Engineer: The target is a polysaccharide deacetylase family protein from Bacillales: MENKFLMPIYYGNEAIPMISFIVNVAWGNEHLINLLDLLKKRNISLTFFLEGRWVEQHPKLALMIKDSNHEIGNHAYSHKDMRSLSAEEIRLEITKTNEIINEVLEVQPKYFTPPYGSFDTRVIEAAAQENMVTILWSLDTFDWKIENPNEIINNIAPNIENGSIILMHPTESSLKALPYLIEKALDKKLKIGSINEILKI

The starting design is a 74-residue minibinder: SKEKENAIFAKYAKIFRKKVRELIAKFTDKLRNAGGEAYDKLAAKFNDALVKEKEKAMKQFYKERDELRAKEAQ

The predicted pose of the binder on its target:
Amino acid sequence: MENKFLMPIYYGNEAIPMISFIVNVAWGNEHLINLLDLLKKRNISLTFFLEGRWVEQHPKLALMIKDSNHEIGNHAYSHKDMRSLSAEEIRLEITKTNEIINEVLEVQPKYFTPPYGSFDTRVIEAAAQENMVTILWSLDTFDWKIENPNEIINNIAPNIENGSIILMHPTESSLKALPYLIEKALDKKLKIGSINEILKI
Amino acid sequence: SKEKENAIFAKYAKIFRKKVRELIAKFTDKLRNAGGEAYDKLAAKFNDALVKEKEKAMKQFYKERDELRAKEAQ
Repeated sequence: MENKFLMPIYYGNEAIPMISFIVNVAWGNEHLINLLDLLKKRNISLTFFLEGRWVEQHPKLALMIKDSNHEIGNHAYSHKDMRSLSAEEIRLEITKTNEIINEVLEVQPKYFTPPYGSFDTRVIEAAAQENMVTILWSLDTFDWKIENPNEIINNIAPNIENGSIILMHPTESSLKALPYLIEKALDKKLKIGSINEILKI
Repeated sequence: SKEKENAIFAKYAKIFRKKVRELIAKFTDKLRNAGGEAYDKLAAKFNDALVKEKEKAMKQFYKERDELRAKEAQ
């Protein structure tokens, strides 16, 4: 059994001058195309963690993410707090989402992130049985609550460092903050990539 | 205010990040040298410690946030 699957990741390899924004998608359809355009113009590929229910409801948007050369991760099925579920419900939230992502996108996710960052050993083991490493984050935009992009910038930019994993969602405030955060990372000589890229070595 | 509350959150997020690094350092050599059931037990212990530290940081954040709100309401 590969031990890497049982340890959640909060930040990447600090020896590599790279960061990642992870994008959790369960809502925010109206901002998604603009986010994808912004990333395309800057030649940036990220990891998008998709809720399985959202993929079922919006397969065309999910395909746009995949076709824009982004890595696809699993964000459970229904955005429930995984610690409140039975072991069987945890397994189904993860496996059903992988089935849907495979059917719609022809992708086998390598990475899982739990709703609310909520996990216990059962959650990590269920993701590991699907050959997925559990990803969390070292920096959180709180863009679902913070509407002023300058607040997001002020909270995030000073703390960006090698291996930072920054949580965001498809929101107006993150969309407005992201160009500055990208520029700040580049000023620090940091590349921006997907989870698969930031975890190399 | 929102700015002060966000600063309190950033403070406890930084404390939590430091605790994560400390826990990784504490468990790395033990996990590297463990196999099979010994690794699984150590990994579970490590994961439990992470959850506890996150919950502790959030509790401290809410306490300080609520004290700020009470002070500003005076």

How does it sit?

Analyst: All structures and binding effects here are computed predictions, not experimental measurements. On the binder's first helix, N6 hydrogen-bonds to target E151, F9 meets target F142, F16 and V20 lie against target Y10, and R21 pairs with target E14 and E161. On the second, Y39 and F46 cover the target's N-terminal stretch, V51 meets target F119, K54 hydrogen-bonds to the target backbone, and E55 pairs with target R83.

Engineer: Does A44R/E55D weaken binding?

Analyst: No, it is predicted to strengthen it. On the second helix, A44 only grazes target T121, whereas arginine rests against it and forms a salt bridge with target E125. The shorter D55 keeps the bridge to target R83. The added charge pair plausibly helps, but the mutations come together and the pose shifts. Both carry forward.

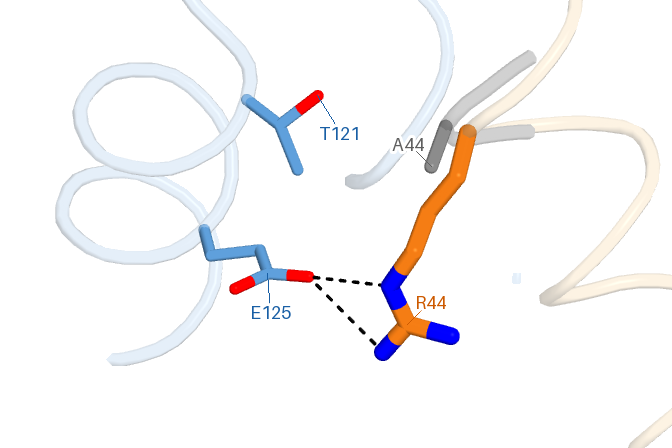
A44R near target T121 and E125, with the old side chain gray, the new one orange and target residues blue. Each close-up shows one of several predicted models, with close polar atoms joined by dashes; the text goes by what most predictions agree on, which may be fewer bonds.

Engineer: Characterise the effect of A10I/R21K on binding.

Analyst: Favourable: predicted binding improves. On the first helix, A10 has no stable partner, while isoleucine reaches target F142 and N155. K21 retains target Y11 and E161, losing arginine's hydrogen bond to the former and its bridge to target E14. Binder F9 and A13 also gain contacts, so fuller nonpolar packing may outweigh those losses. Both mutations stay.

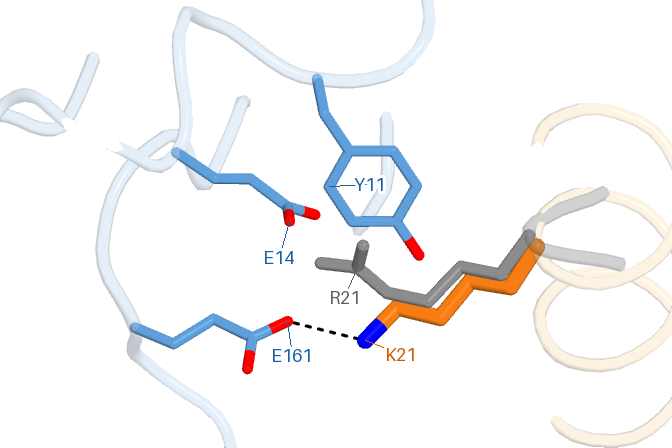
R21K with target Y11, E14 and E161.

Engineer: Were the binder to carry E5M, how would it fare against the running best?

Analyst: Likely far better. Early in the first helix, a salt bridge to target K145 gives way to methionine lying against that lysine, and binder N6 gains a hydrogen bond to it. Lysine's hydrocarbon stem may suit a nonpolar neighbour, leaving its tip free for a polar partner. M5 is kept.

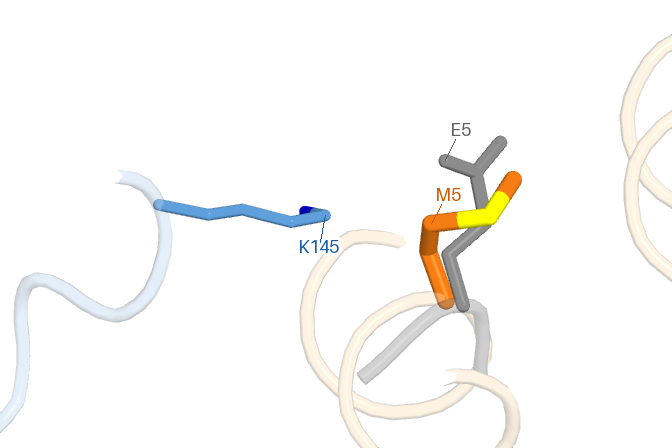
E5M beside target K145.

Engineer: Does R17E/D55N improve binding?

Analyst: No, predicted binding is far worse, and the variant is dropped. In the running best, R17 contacts target L139 and D55 pairs with target R83. The variant cannot be placed reliably, so its contacts are unknown. Reversing the first charge or neutralising the second could be responsible.

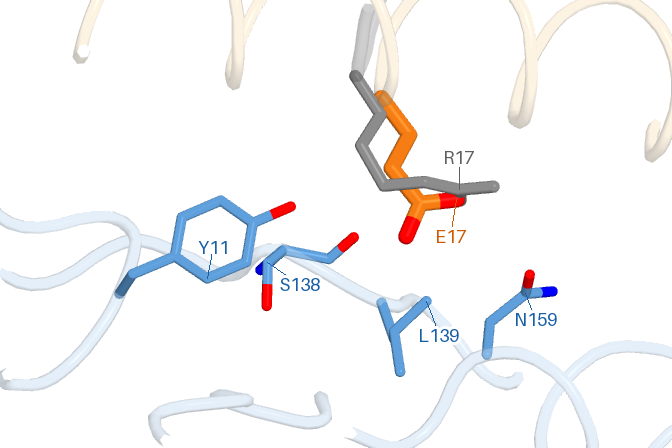
R17E with target Y11, S138, L139 and N159.

Engineer: Is E3K/N47T better, worse or the same as the running best?

Analyst: Better, by prediction. Binder position 3 only brushes target E151 either way, though lysine may ease repulsion there. On the second helix, N47 gives up a hydrogen bond to the target L6 backbone and contact with target P8, while threonine meets target F119. Binder V51 also gains target D120. Either mutation could account for the gain, and both are retained.

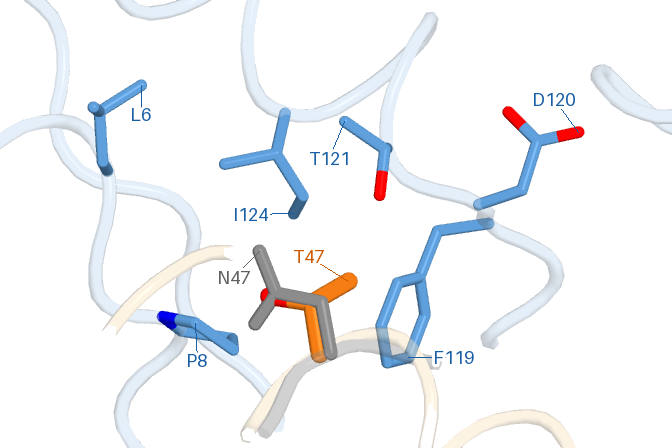
N47T among target L6, P8, F119, D120, T121 and I124.

Engineer: Does F9Y/Y39F weaken binding?

Analyst: No, modelled binding looks unaffected. Y9 keeps phenylalanine's contacts with target F142, W144 and K145. F39 stays against target N3 and M7, trading target E2 for K4. Both positions remain aromatic, which may be what counts. Neither mutation is adopted.

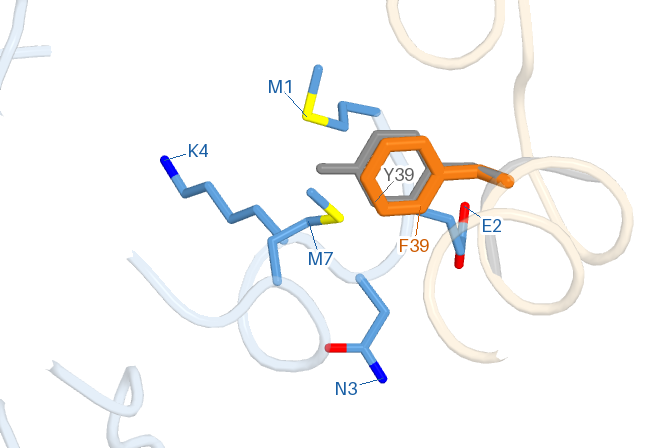
Y39F with target M1, E2, N3, K4 and M7.

Engineer: Characterise the effect of K54R.

Analyst: Neutral: predicted binding is essentially unaltered. Arginine preserves this second-helix position's hydrogen bonds to the backbone of target Y116 and G117, but brings its positive charge near target R83. Binder T47 gains target T121 without evident benefit. K54 stays.

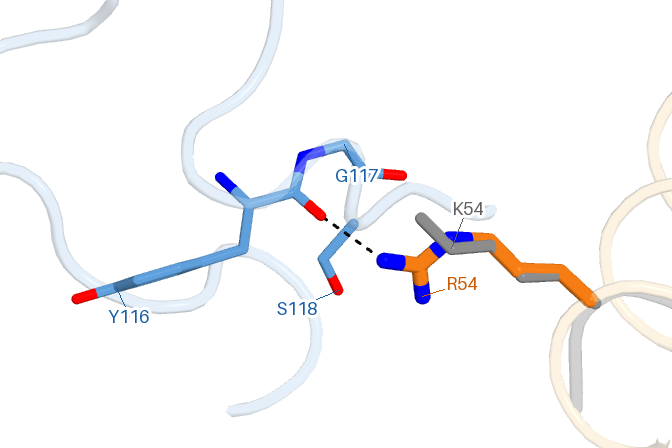
K54R with target Y116, G117 and S118.

Engineer: How would a binder carrying N6K/F46L fare?

Analyst: Likely far worse than the running best. N6 hydrogen-bonds to target K145 and E151 and touches target I146, whereas lysine hardly engages them. L46 keeps target M7 but loses the ring's contact with target P8. Binder M5 and I10 lose contacts too. A disrupted polar fit, thinner packing or both may explain it. The pair is discarded.

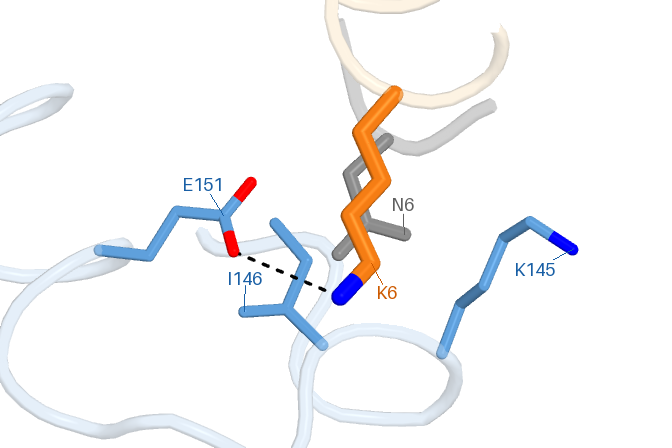
N6K with target K145, I146 and E151.

Engineer: Does F9Y alone improve binding?

Analyst: No, it is predicted to be roughly neutral. Either ring lies against target F142, W144 and K145, and the added hydroxyl seems to find no useful partner. F9 remains.

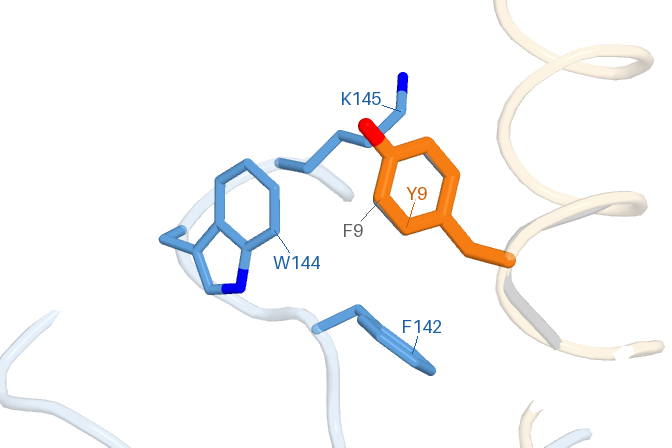
F9Y with target F142, W144 and K145.

Engineer: Is Y39F/K54R better, worse or the same as the running best?

Analyst: About the same in the predictions. F39 keeps tyrosine's contacts with target E2, N3 and M7. R54 keeps the backbone hydrogen bonds, again near target R83. Each replacement seems to do the original's job, and neither is kept.

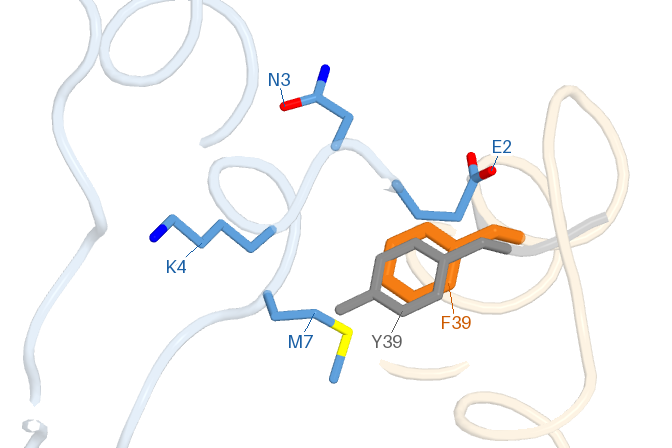
Y39F with target E2, N3, K4 and M7.

Engineer: Does F9Y/K54R weaken binding?

Analyst: No, computed binding looks unchanged. Y9 holds the same patch around target F142, and R54 the same stretch of target backbone. Binder T47 adds target D120 and T121, yet these extra contacts bring no clear gain. The running best stands.

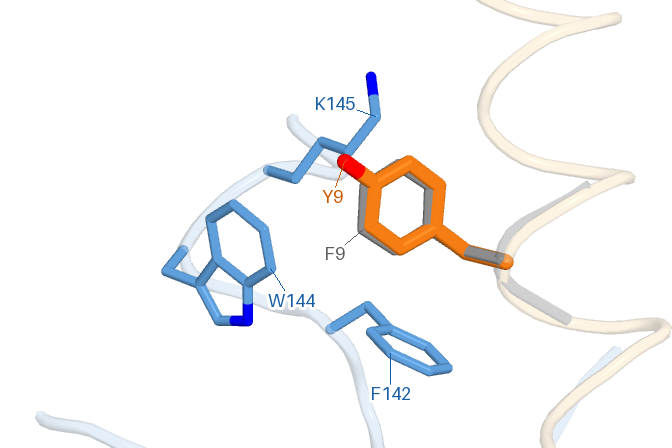
F9Y beside target F142, W144 and K145.

Engineer: Characterise the effect of F16Y/K54R.

Analyst: Neutral: expected binding is much the same. On the first helix, Y16 keeps the contact with target Y10 and adds a hydrogen bond to it. R54 retains its backbone bonds and touches target S118, still near target R83. A new hydrogen bond may merely replace one to water. Neither mutation carries forward.

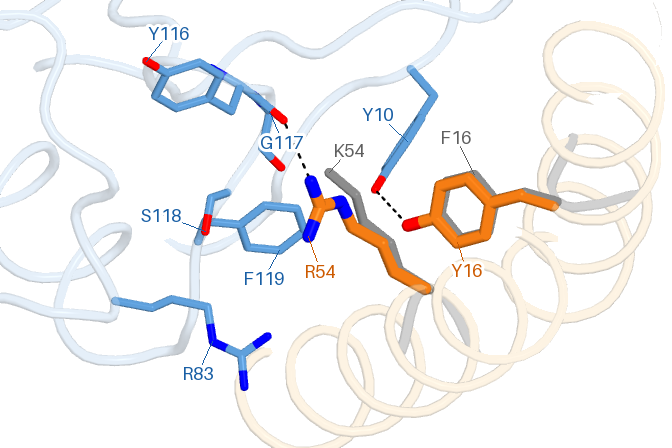
K54R and F16Y with target Y10, R83, Y116, G117, S118 and F119.

Engineer: Were the binder to carry V20A/Y39P, how would it fare?

Analyst: Likely far worse than the running best. Alanine loses valine's hold on target Y10, and proline keeps target N3 but loses target E2 and M7. Proline also lacks a backbone amide hydrogen and could distort the second helix. Binder I24 picks up target Y10, apparently without compensating. The mutations' effects cannot be separated, and both are dropped.

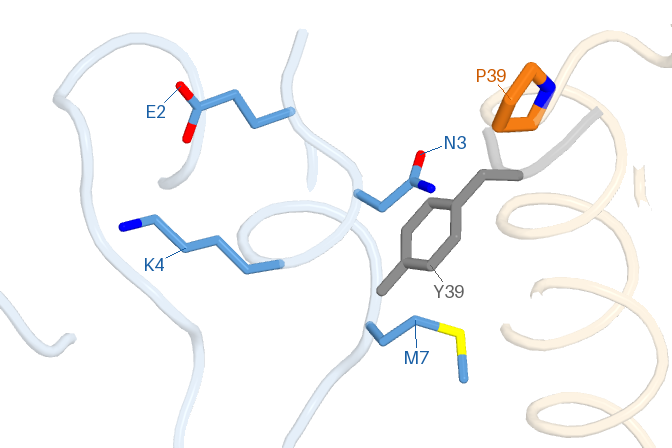
Y39P with target E2, N3, K4 and M7.

Engineer: Does A13V/V51M improve binding?

Analyst: No, it is predicted to make binding much worse. V13 touches target F142, as alanine does. M51 keeps target F119 but exchanges target D120 for R83. Binder M5 loses target K145, and binder N6 loses target I146 and E151, suggesting that extra bulk at one or both sites unseats the first helix. A13 and V51 stay.

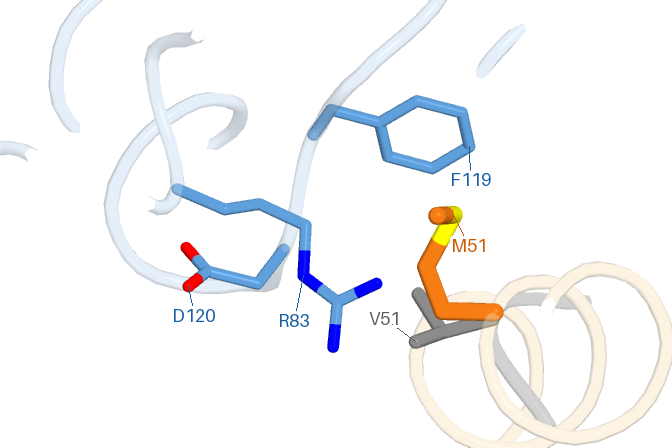
V51M with target R83, F119 and D120.

Engineer: Is G35L/F46Y better, worse or the same as the running best?

Analyst: Far worse by prediction, so it is set aside. G35, in the binder's loop, skims target E2, and F46 lies against target M7 and P8. No dependable placement emerges for the variant, so contacts cannot explain it. The turn may need glycine's flexibility, or the nonpolar patch may reject a hydroxyl.

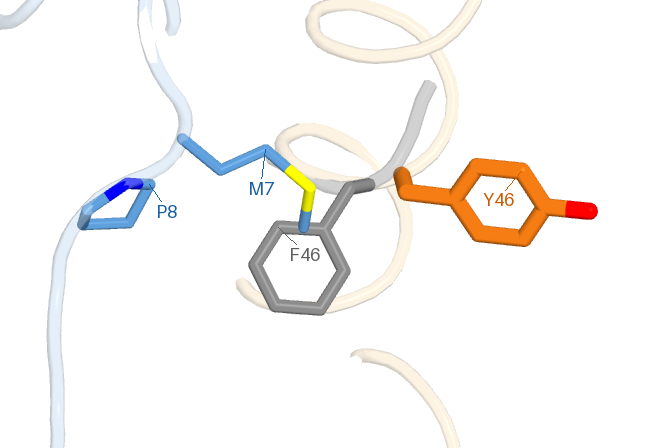
F46Y with target M7 and P8.

Engineer: Does Y39F alone weaken binding?

Analyst: No, predicted binding looks unaffected. The ring still meets target E2, N3 and M7, while binder T47 adds target D120 and T121. The hydroxyl appears dispensable, but removing it offers no advantage, so Y39 stays.

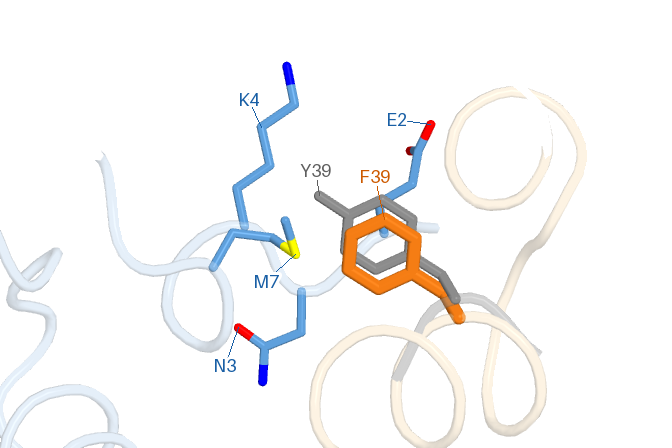
Y39F beside target E2, N3, K4 and M7.

Engineer: Characterise the effect of K2W/D55F.

Analyst: Strongly unfavourable: modelled binding suffers badly. Binder K2 forms a salt bridge with target E147, and binder D55 with target R83. Uncharged aromatics can make neither, a plausible cause, although the variant's placement is too uncertain to show new contacts. It is rejected.

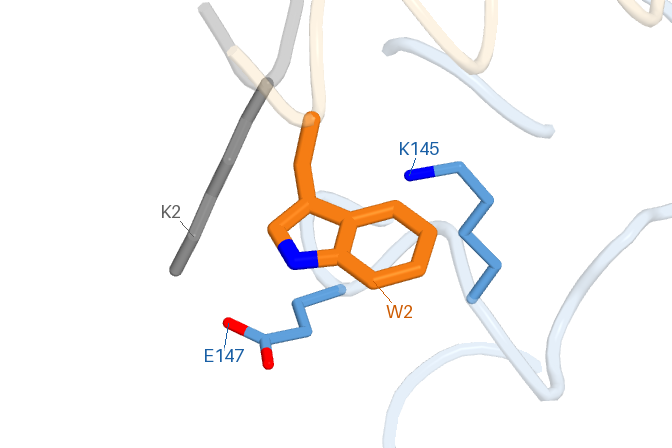
K2W with target K145 and E147, the variant overlaid on the earlier design's pose.

Engineer: How would the binder fare with K2F/V51A?

Analyst: Likely far worse than the running best. Phenylalanine removes the charge that pairs with target E147, and alanine shortens a side chain that meets target F119 and D120. With no trustworthy arrangement for the complex, either loss is only a possible cause. Neither mutation is kept.

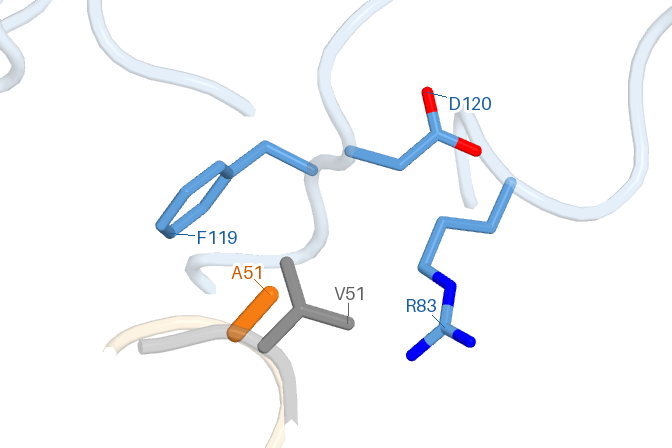
V51A with target R83, F119 and D120, the variant overlaid on the earlier design's pose.

Engineer: Which design is best overall?

Analyst: The one carrying E3K/E5M/A10I/R21K/A44R/N47T/E55D, which has a confidently modelled interface and is predicted to bind far better than the start: SKKKMNAIFIKYAKIFRKKVKELIAKFTDKLRNAGGEAYDKLARKFTDALVKEKDKAMKQFYKERDELRAKEAQ

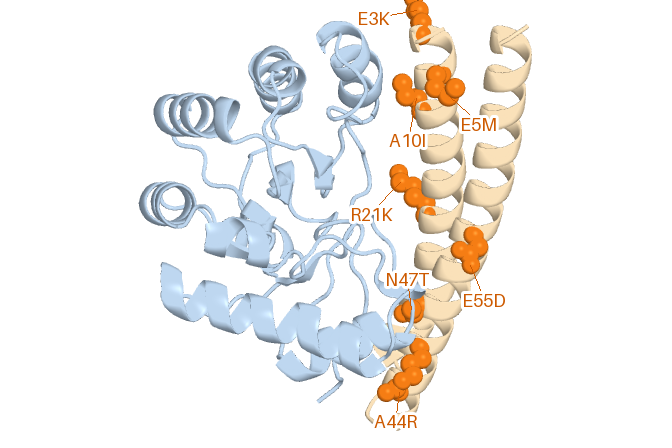
The whole final complex, with the target pale blue, the binder pale orange and side chains that differ from the start as orange spheres.

Engineer: What does this target want from a binder?

Analyst: The predictions favour nonpolar packing supported by well-placed polar partners. On the first helix, that means M5 against target K145, the only gain isolated to one mutation, with an aromatic at 9, I10 and a small A13 around target F142. An aromatic at 16 and V20 cover target Y10. On the second helix, rings at 39 and 46 meet target M7, and compact T47 and V51 meet target F119.

The favoured polar partners are N6 for target K145 and E151, lysine or arginine at 54 for the target backbone, and an acid at 55 for target R83. Positive side chains at 2, 21 and 44 face target E147, E161 and E125, respectively.

Swapping phenylalanine and tyrosine at binder 9, 16 or 39 looks tolerated. The predictions argue against removing the charges at 2 and 55, reversing that at 17, enlarging 13, shrinking 20, resizing 51, putting proline at 39, or making N6K, G35L, F46L or F46Y. Each of these warnings comes from paired mutations, so individual blame remains uncertain.